# A nanobody against the toxin RelE

A tryptophan flanked by two glutamates stands out in one loop of the target, the addiction module toxin RelE from the Parcubacteria group. That loop and a neighboring set of strands rich in acidic side chains form the site for a 123-residue nanobody. Every structure and every effect on binding described here comes from computation, not experiment.

Target sequence: MNWKIDFSASSLKFLKQNNLEEHFIIDKIKLALRKFKGENININLKKLSGEWEGFYRIRSGRMRIIIEFQFRKNRAHIEEIDWRGNVYK

Starting nanobody: QVQLQESGGGLVQAGGSLRLTCALSERISSFQRLGWFRQPPGKEREFVASLTVPYGTTHYTDSVKGRFTISRDNAENTLYLQMNSLKTEDTAVYYCAARSRDSTGSSSAFSYWGQGTQVTVSS

The two are predicted to dock like this:
């Protein structure tokens, strides 16, 4: 995969506090990238609007991941990871 | 306390240009995201543009793509919105907004807001 994946400080803190490894998040990003290429991937991926315009959300179980996909730079920036129940526009 | 102050609004004819300025009370490097919103008369506040500070990536609402440019000046602690080819539907109060680099657990993308500057585009 030619993409770089960067985590915000808050997302790294979330992973540590919940005993989650980065590879779990990276695997979801890889699935999203395959879906962007046109593969038939079953992933809960949504383009956000409003205050989160330009960002995407992946939902995996109770977890939500907010990502900025920088397609021109092949970089996926993980901005926030949180448990479901928060509302994003 | 983070403070944001907009300036540069005014009255302009359709087809004209304006540059809005947002003075920030802290260094731009202390922010994760900066943005511009607007509230047209009688309508809800809506997204216009944003900038992701560490990467310099930008996003725009569809109605302003190609006409508006968000930018910053790190030395002046200032965010800009260059508005070209203005239309009457761009009439609104424009707000700048910011998200801190050390924000945690917030559902809101932006936590700090300016007071707004009026932009009126006449036909």
């Amino acid at each position: 995969m030619n993409w770089k994946i960067d985590f915000s400080a808050s997302s790294l803190k979330f992973l540590k506090q919940n005993n989650l490894e980065e590879h779990f998040i990276i695997d979801k990003i890889k699935l999203a990238l395959r879906k962007f290429k046109g593969e038939n991937i079953n992933i809960n991926l949504k383009k956000l609007s409003g205050e989160w315009e330009g960002f995407y959300r992946i939902r995996s179980g109770r977890m939500r991941i907010i990502i900025e996909f920088q397609f021109r730079k092949n970089r996926a920036h993980i901005e926030e990871i949180d448990w479901r129940g928060n509302v994003y526009k | 306390q983070v403070q944001l102050q907009e300036s540069g609004g005014g009255l302009v004819q359709a087809g004209g240009s304006l540059r809005l300025t947002c003075a920030l009370s802290e260094r731009i490097s202390s922010f994760q995201r900066l943005g511009w919103f607007r509230q047209p008369p009688g309508k809800e506040r809506e997204f216009v543009a944003s900038l992701t500070v560490p990467y310099g990536t930008t996003h725009y609402t569809d109605s302003v793509k190609g006409r508006f440019t968000i930018s910053r000046d790190n030395a002046e602690n200032t965010l800009y919105l260059q508005m070209n080819s203005l239309k009457t539907e761009d009439t609104a109060v424009y707000y700048c907004a910011a998200r801190s680099r050390d924000s945690t657990g917030s559902s809101s993308a932006f936590s700090y807001w300016g007071q707004g500057t009026q932009v009126t585009v006449s036909s």

Numbering runs sequentially along each chain rather than following an antibody scheme. Initially, the nanobody's R33, F37, F47, A109 and F110 gather around the target's G50–F55 loop. Its CDR2 lies over strand residues E68, Q70, R75 and H77, while its Q32 and R99 reach E79. Each step mutates the reference, the best design so far.

## Step 1: Q32R

What is modeled here is Q32R in CDR1, and it appears to impair binding. The glutamine hydrogen-bonds to the target's H77 and E79. Arginine makes a salt bridge with E79 but gives up H77, and the nanobody's Y55 loses H77 as well. The charge pair may not repay that disturbance, and the reference stands.

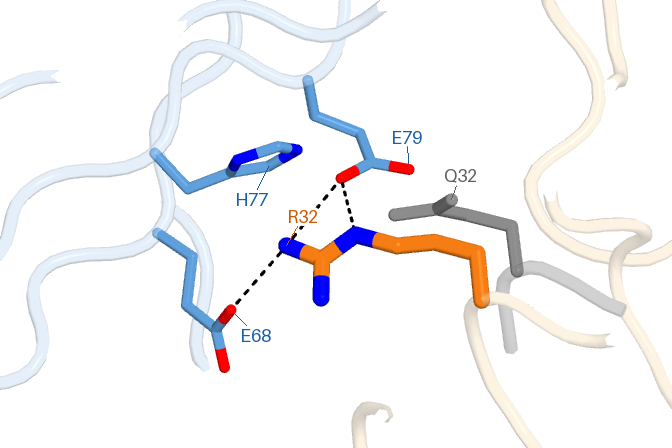
Q32R near target E68, H77 and E79, with the old side chain gray, the new one orange and target residues blue. These views use one predicted model apiece and draw its polar contacts as dashes; only those that persist from model to model count as bonds in the text.

## Step 2: F110N

The likely effect of F110N in CDR3 is that predicted binding gets much weaker. The phenylalanine rests against the target's E51, and with asparagine the complex cannot be modeled reliably. A small polar group probably cannot replace the ring's broad surface, which may also brace CDR3. F110 stays.

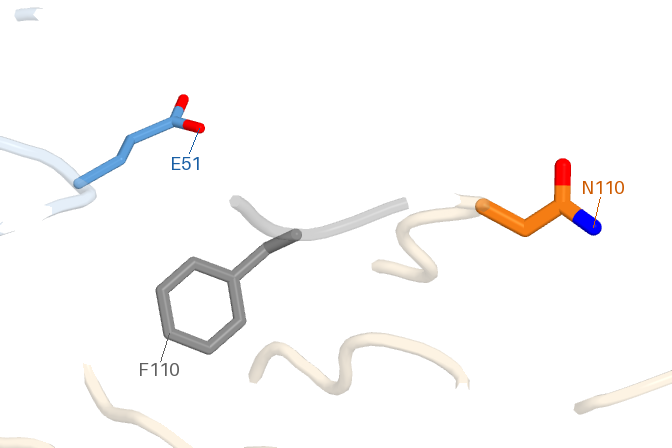
F110N beside target E51, with the variant overlaid on the reference pose.

## Step 3: Y55W

The Y55W variant is predicted to leave the nanobody better able to bind. In CDR2, tyrosine touches the target's R75 and H77 and hydrogen-bonds to the latter. Tryptophan instead spreads over D6, S8 and H77. Its wider ring may make up for the polar contacts lost, including those from nanobody Q32 to H77 and R99 to E79. Y55W becomes the reference.

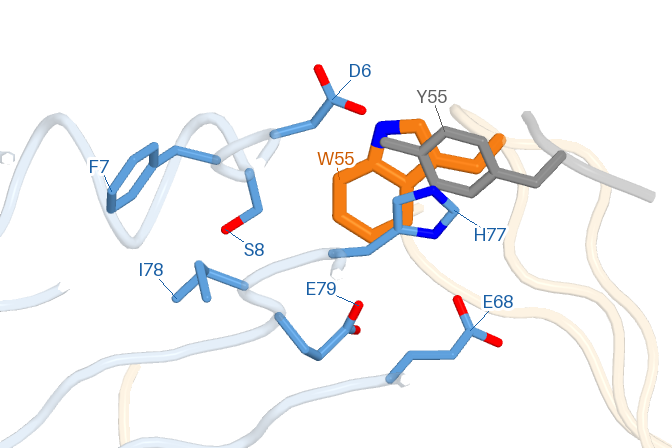
Y55W with target D6, S8, H77 and their neighbors.

## Step 4: Q32R

Should Q32R be made alongside W55, recognition of the target is expected to deteriorate sharply. Arginine replaces glutamine's hydrogen bond to the target's E79 with a salt bridge and also engages H77. Meanwhile the nanobody's W55 leaves S8 and H77 for R75. The two large side chains may be competing for one patch, and Q32 is retained.

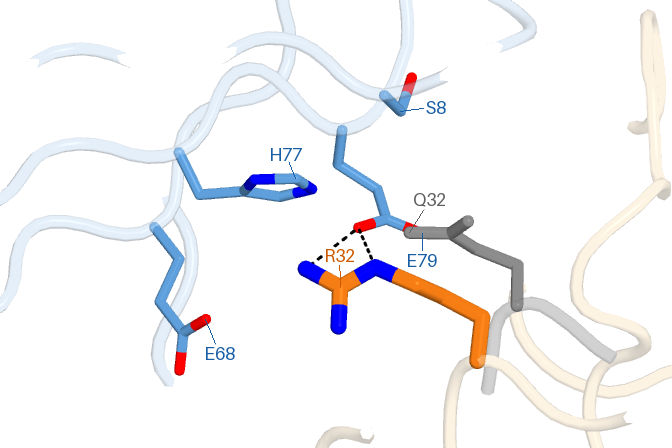
Q32R with target S8, E68, H77 and E79.

## Step 5: R33S

R33S in CDR1 appears severely detrimental to predicted binding. The arginine hydrogen-bonds to the backbone of the target's E51 and lies against W52, F55 and E79, linking the loop to the strands. Serine is presumably too short to span them, and no dependable pose emerges. The reference is unchanged.

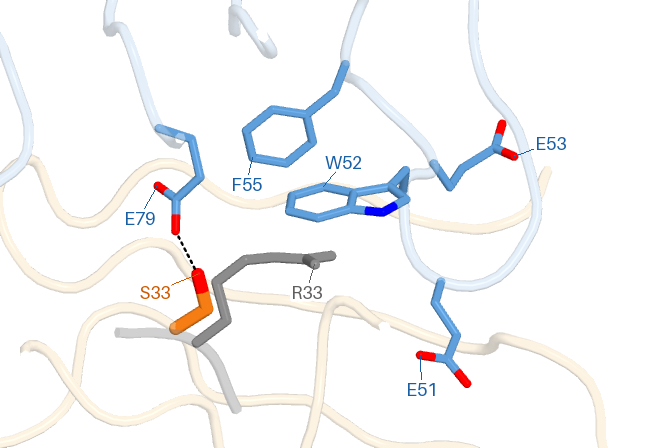
R33S with target E51, W52, F55 and E79.

## Step 6: G105F

G105F in CDR3 leaves modeled binding essentially unaffected. The glycine's backbone hydrogen bond to the target's E80 survives, the new ring touches F14 and D82, and the nanobody's S106 gains a backbone bond to E80. Why these additions bring no benefit is unclear. The mutation is not carried forward.

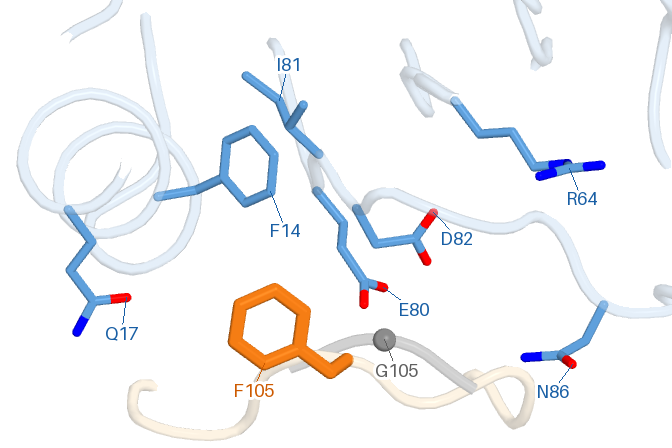
G105F among target F14, R64, E80 and D82.

## Step 7: A109G

The predicted effect of A109G in CDR3 is stronger binding. Alanine presses against the target's E51 and W52, whereas glycine keeps only the backbone hydrogen bond to E51. Removing the methyl group may relieve crowding or let the backbone settle more comfortably. The reference now carries Y55W/A109G.

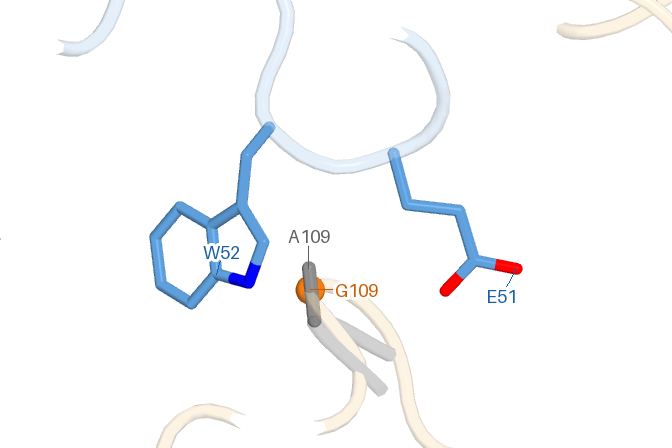
A109G next to target E51 and W52.

## Step 8: Q32R

On this background, the Q32R variant is computed to be less able to bind. Where glutamine engages only the target's E79, arginine forms salt bridges with E79 and E80 and hydrogen bonds to S10 and the E79 backbone. However, the nanobody's W55 loses S8, and its T57 switches hydrogen-bond partner from E68 to Q70. The cost may therefore fall on CDR2. Q32 remains.

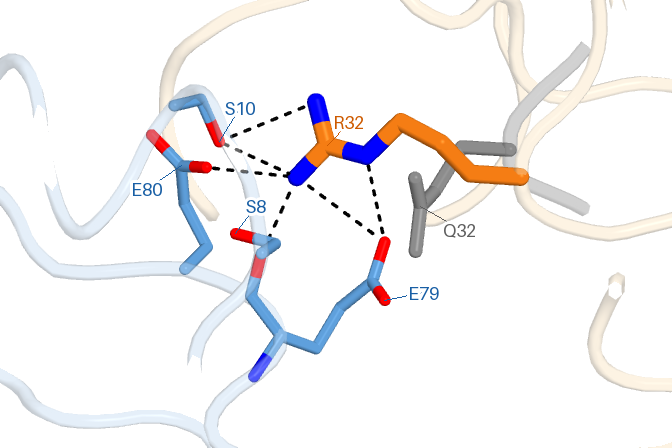
Q32R with target S8, S10, E79 and E80.

## Step 9: G109Y

Should G109Y be made, recognition is expected to deteriorate badly. Tyrosine touches the target's E51 and W52 but sacrifices the backbone hydrogen bond to E51, and the nanobody's R33 comes away from W52 and E79. Glycine thus outperforms alanine and tyrosine alike, suggesting there is little room here. It stays in the reference.

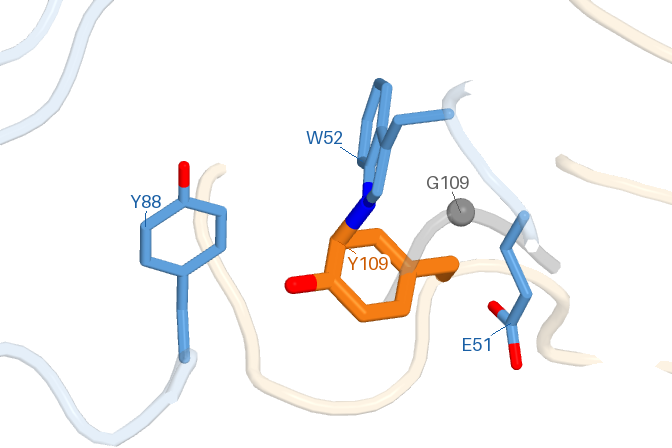
G109Y with target E51, W52 and Y88.

## Step 10: R33V

R33V appears highly detrimental to modeled binding. As with serine, no trustworthy pose is found. Valine offers some hydrophobic surface, but it probably lacks the reach to cover the target's W52, F55 and E79, and its side chain cannot hydrogen-bond to the E51 backbone. R33 is kept.

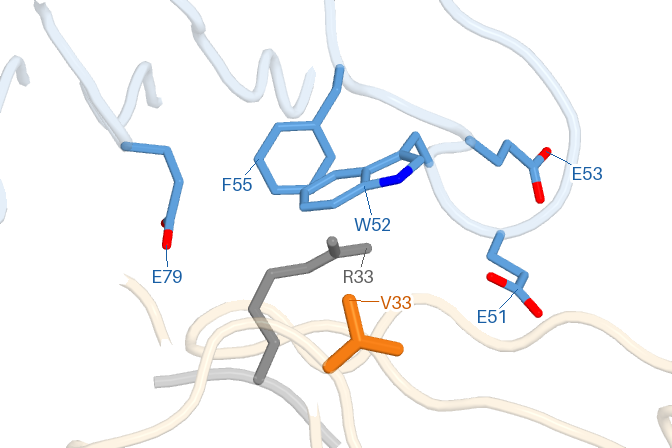
R33V facing target E51, W52, F55 and E79.

## Step 11: W55N

With W55N modeled, binding appears about the same. The tryptophan's contacts with the target's D6, S8 and H77 give way to a hydrogen bond from asparagine to E68. The nanobody's T57 shifts its hydrogen bond to Q70, and framework R45 gains a salt bridge with E51. Polar contacts seem able to stand in for the large ring, but without a gain the reference keeps W55.

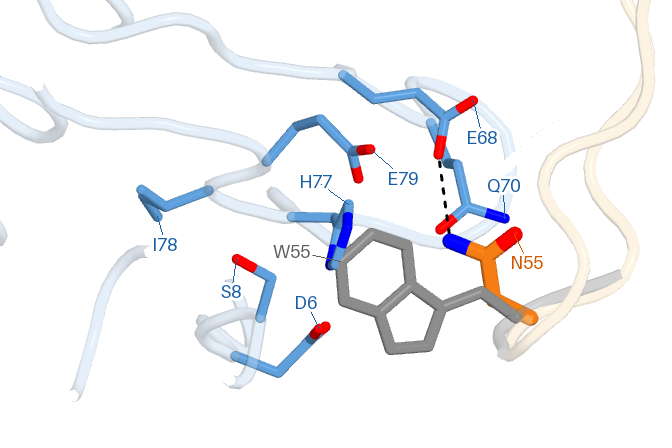
W55N with target D6, S8, E68, Q70 and H77.

## Step 12: R99V

The expected effect of R99V in CDR3 is weaker binding. Arginine lies against the target's W52 and pairs with E80, while valine makes no lasting contact. The backbone bonds from nanobody G105 to E80 and G109 to E51 also disappear, so the arginine may help hold CDR3 in place. It is retained.

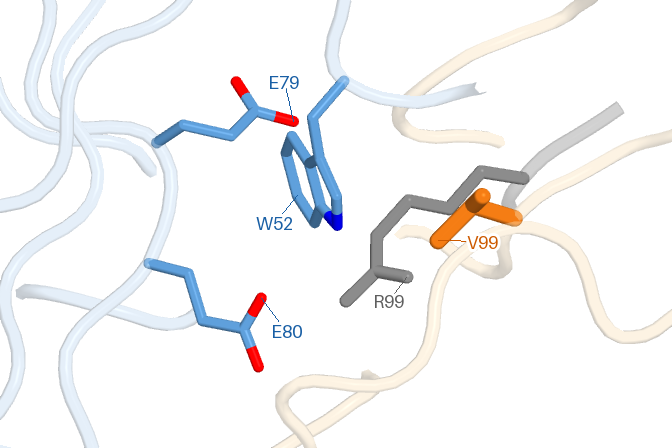
R99V near target W52, E79 and E80.

## Step 13: S103R

The S103R variant is predicted to be about as able to bind as the reference. This CDR3 serine only grazes the target's S10, and arginine merely brushes S10 and E80. Positive charge seems to offer little when it has no close partner. The reference does not change.

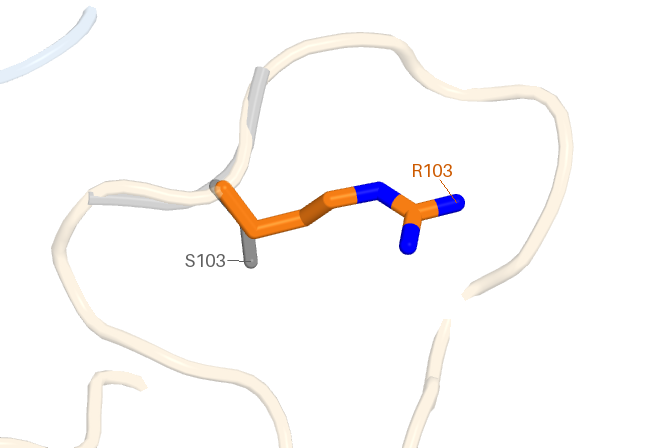
S103R, with no target residue close enough to be drawn.

## Step 14: Q32R/P54S/W55Y

Should Q32R/P54S/W55Y be made together, recognition is predicted to improve. R32 goes beyond glutamine's contact with the target's E79, forming salt bridges with E79 and E80 and hydrogen bonds to S8, S10 and the E79 backbone. The restored Y55 gives up tryptophan's contact with S8, hydrogen-bonds to D6 and lies across Q70, R75 and H77. The nanobody's R99 regains E79.

Neither proline nor serine at CDR2 position 54 holds a contact with the target, though removing proline might loosen the loop enough to accommodate R32 and Y55 together. No variant isolates that effect, so the gain belongs to the combination, which becomes the reference.

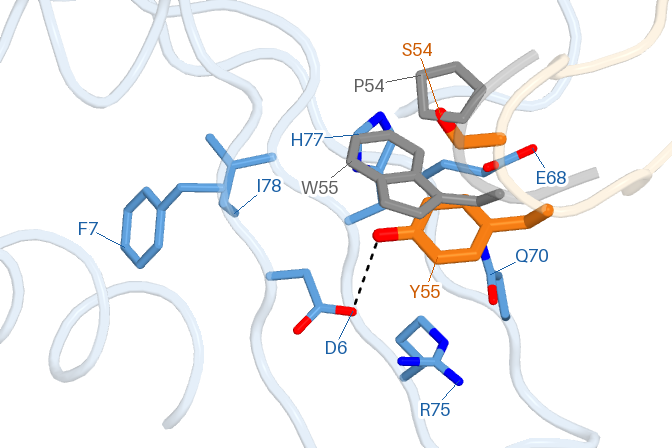
W55Y and P54S with target D6, E68, Q70, R75 and H77.

## Step 15: R99M

R99M appears strongly detrimental to computed binding. Methionine preserves the contact with the target's W52 but cannot form arginine's salt bridges with E79 and E80, and the nanobody's R32 loses its bond to S8. Together with the valine result, this suggests that position 99 needs charge, not just length. R99 stays.

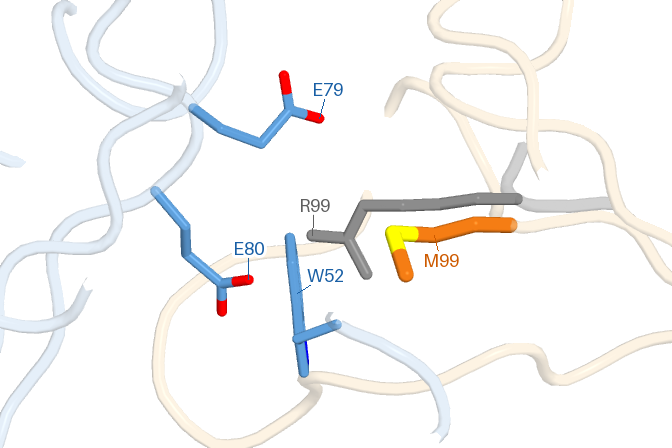
R99M with target W52, E79 and E80.

## Step 16: R33W/H59L/T104N

What is modeled here is R33W/H59L/T104N, and it appears to impair binding greatly. No reliable pose is obtained. The mutations replace the arginine that grips the target's loop, a CDR2 histidine that touches G54 and hydrogen-bonds to E68, and a CDR3 threonine that only skims E80. Earlier results make R33W a suspect, but the effects cannot be separated. None is adopted.

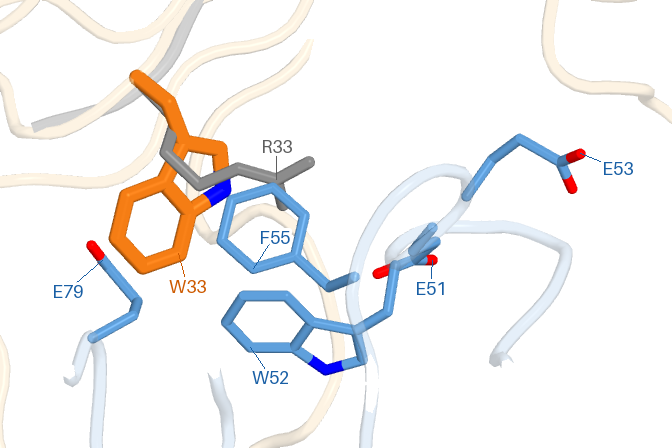
R33W with target E51, W52, F55 and E79, the variant overlaid on the reference pose.

## The best design and what the target wants

The best design comes from step 14 and differs from the start by Q32R/P54S/A109G. It is predicted to bind far better, with a confidently modeled interface.

Final nanobody: QVQLQESGGGLVQAGGSLRLTCALSERISSFRRLGWFRQPPGKEREFVASLTVSYGTTHYTDSVKGRFTISRDNAENTLYLQMNSLKTEDTAVYYCAARSRDSTGSSSGFSYWGQGTQVTVSS

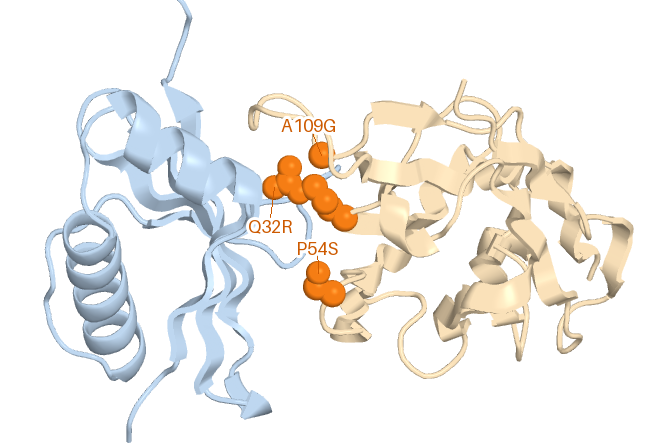
The whole complex, with the target pale blue, the nanobody pale orange and the side chains that differ from the start as orange spheres.

At the target's E51–W52 loop, the predictions favor a nanobody with arginine at 33, glycine at 109 and phenylalanine at 110. All three hydrogen-bond to E51 in the best design, while framework F37 and W113 enclose it.

On the strands, the target's E79 and E80 call for well-placed positive charge, above all from the nanobody's R99. Arginine at 32 is favored only in the combination with S54 and Y55, having lost ground whenever it was introduced alone. Position 55 is more tolerant, accepting aromatic packing or a small polar residue. The nanobody's T52, T57 and H59 hydrogen-bond to E68, and its S106 to R64 and D82, although none of these was tested individually.

The predictions argue against replacing R33 or R99, crowding position 109, or trading the ring at 110 for a small polar group. Extra bulk at 105 or charge at 103 brings no computed gain, so a new contact is best judged by what happens to the interface around it.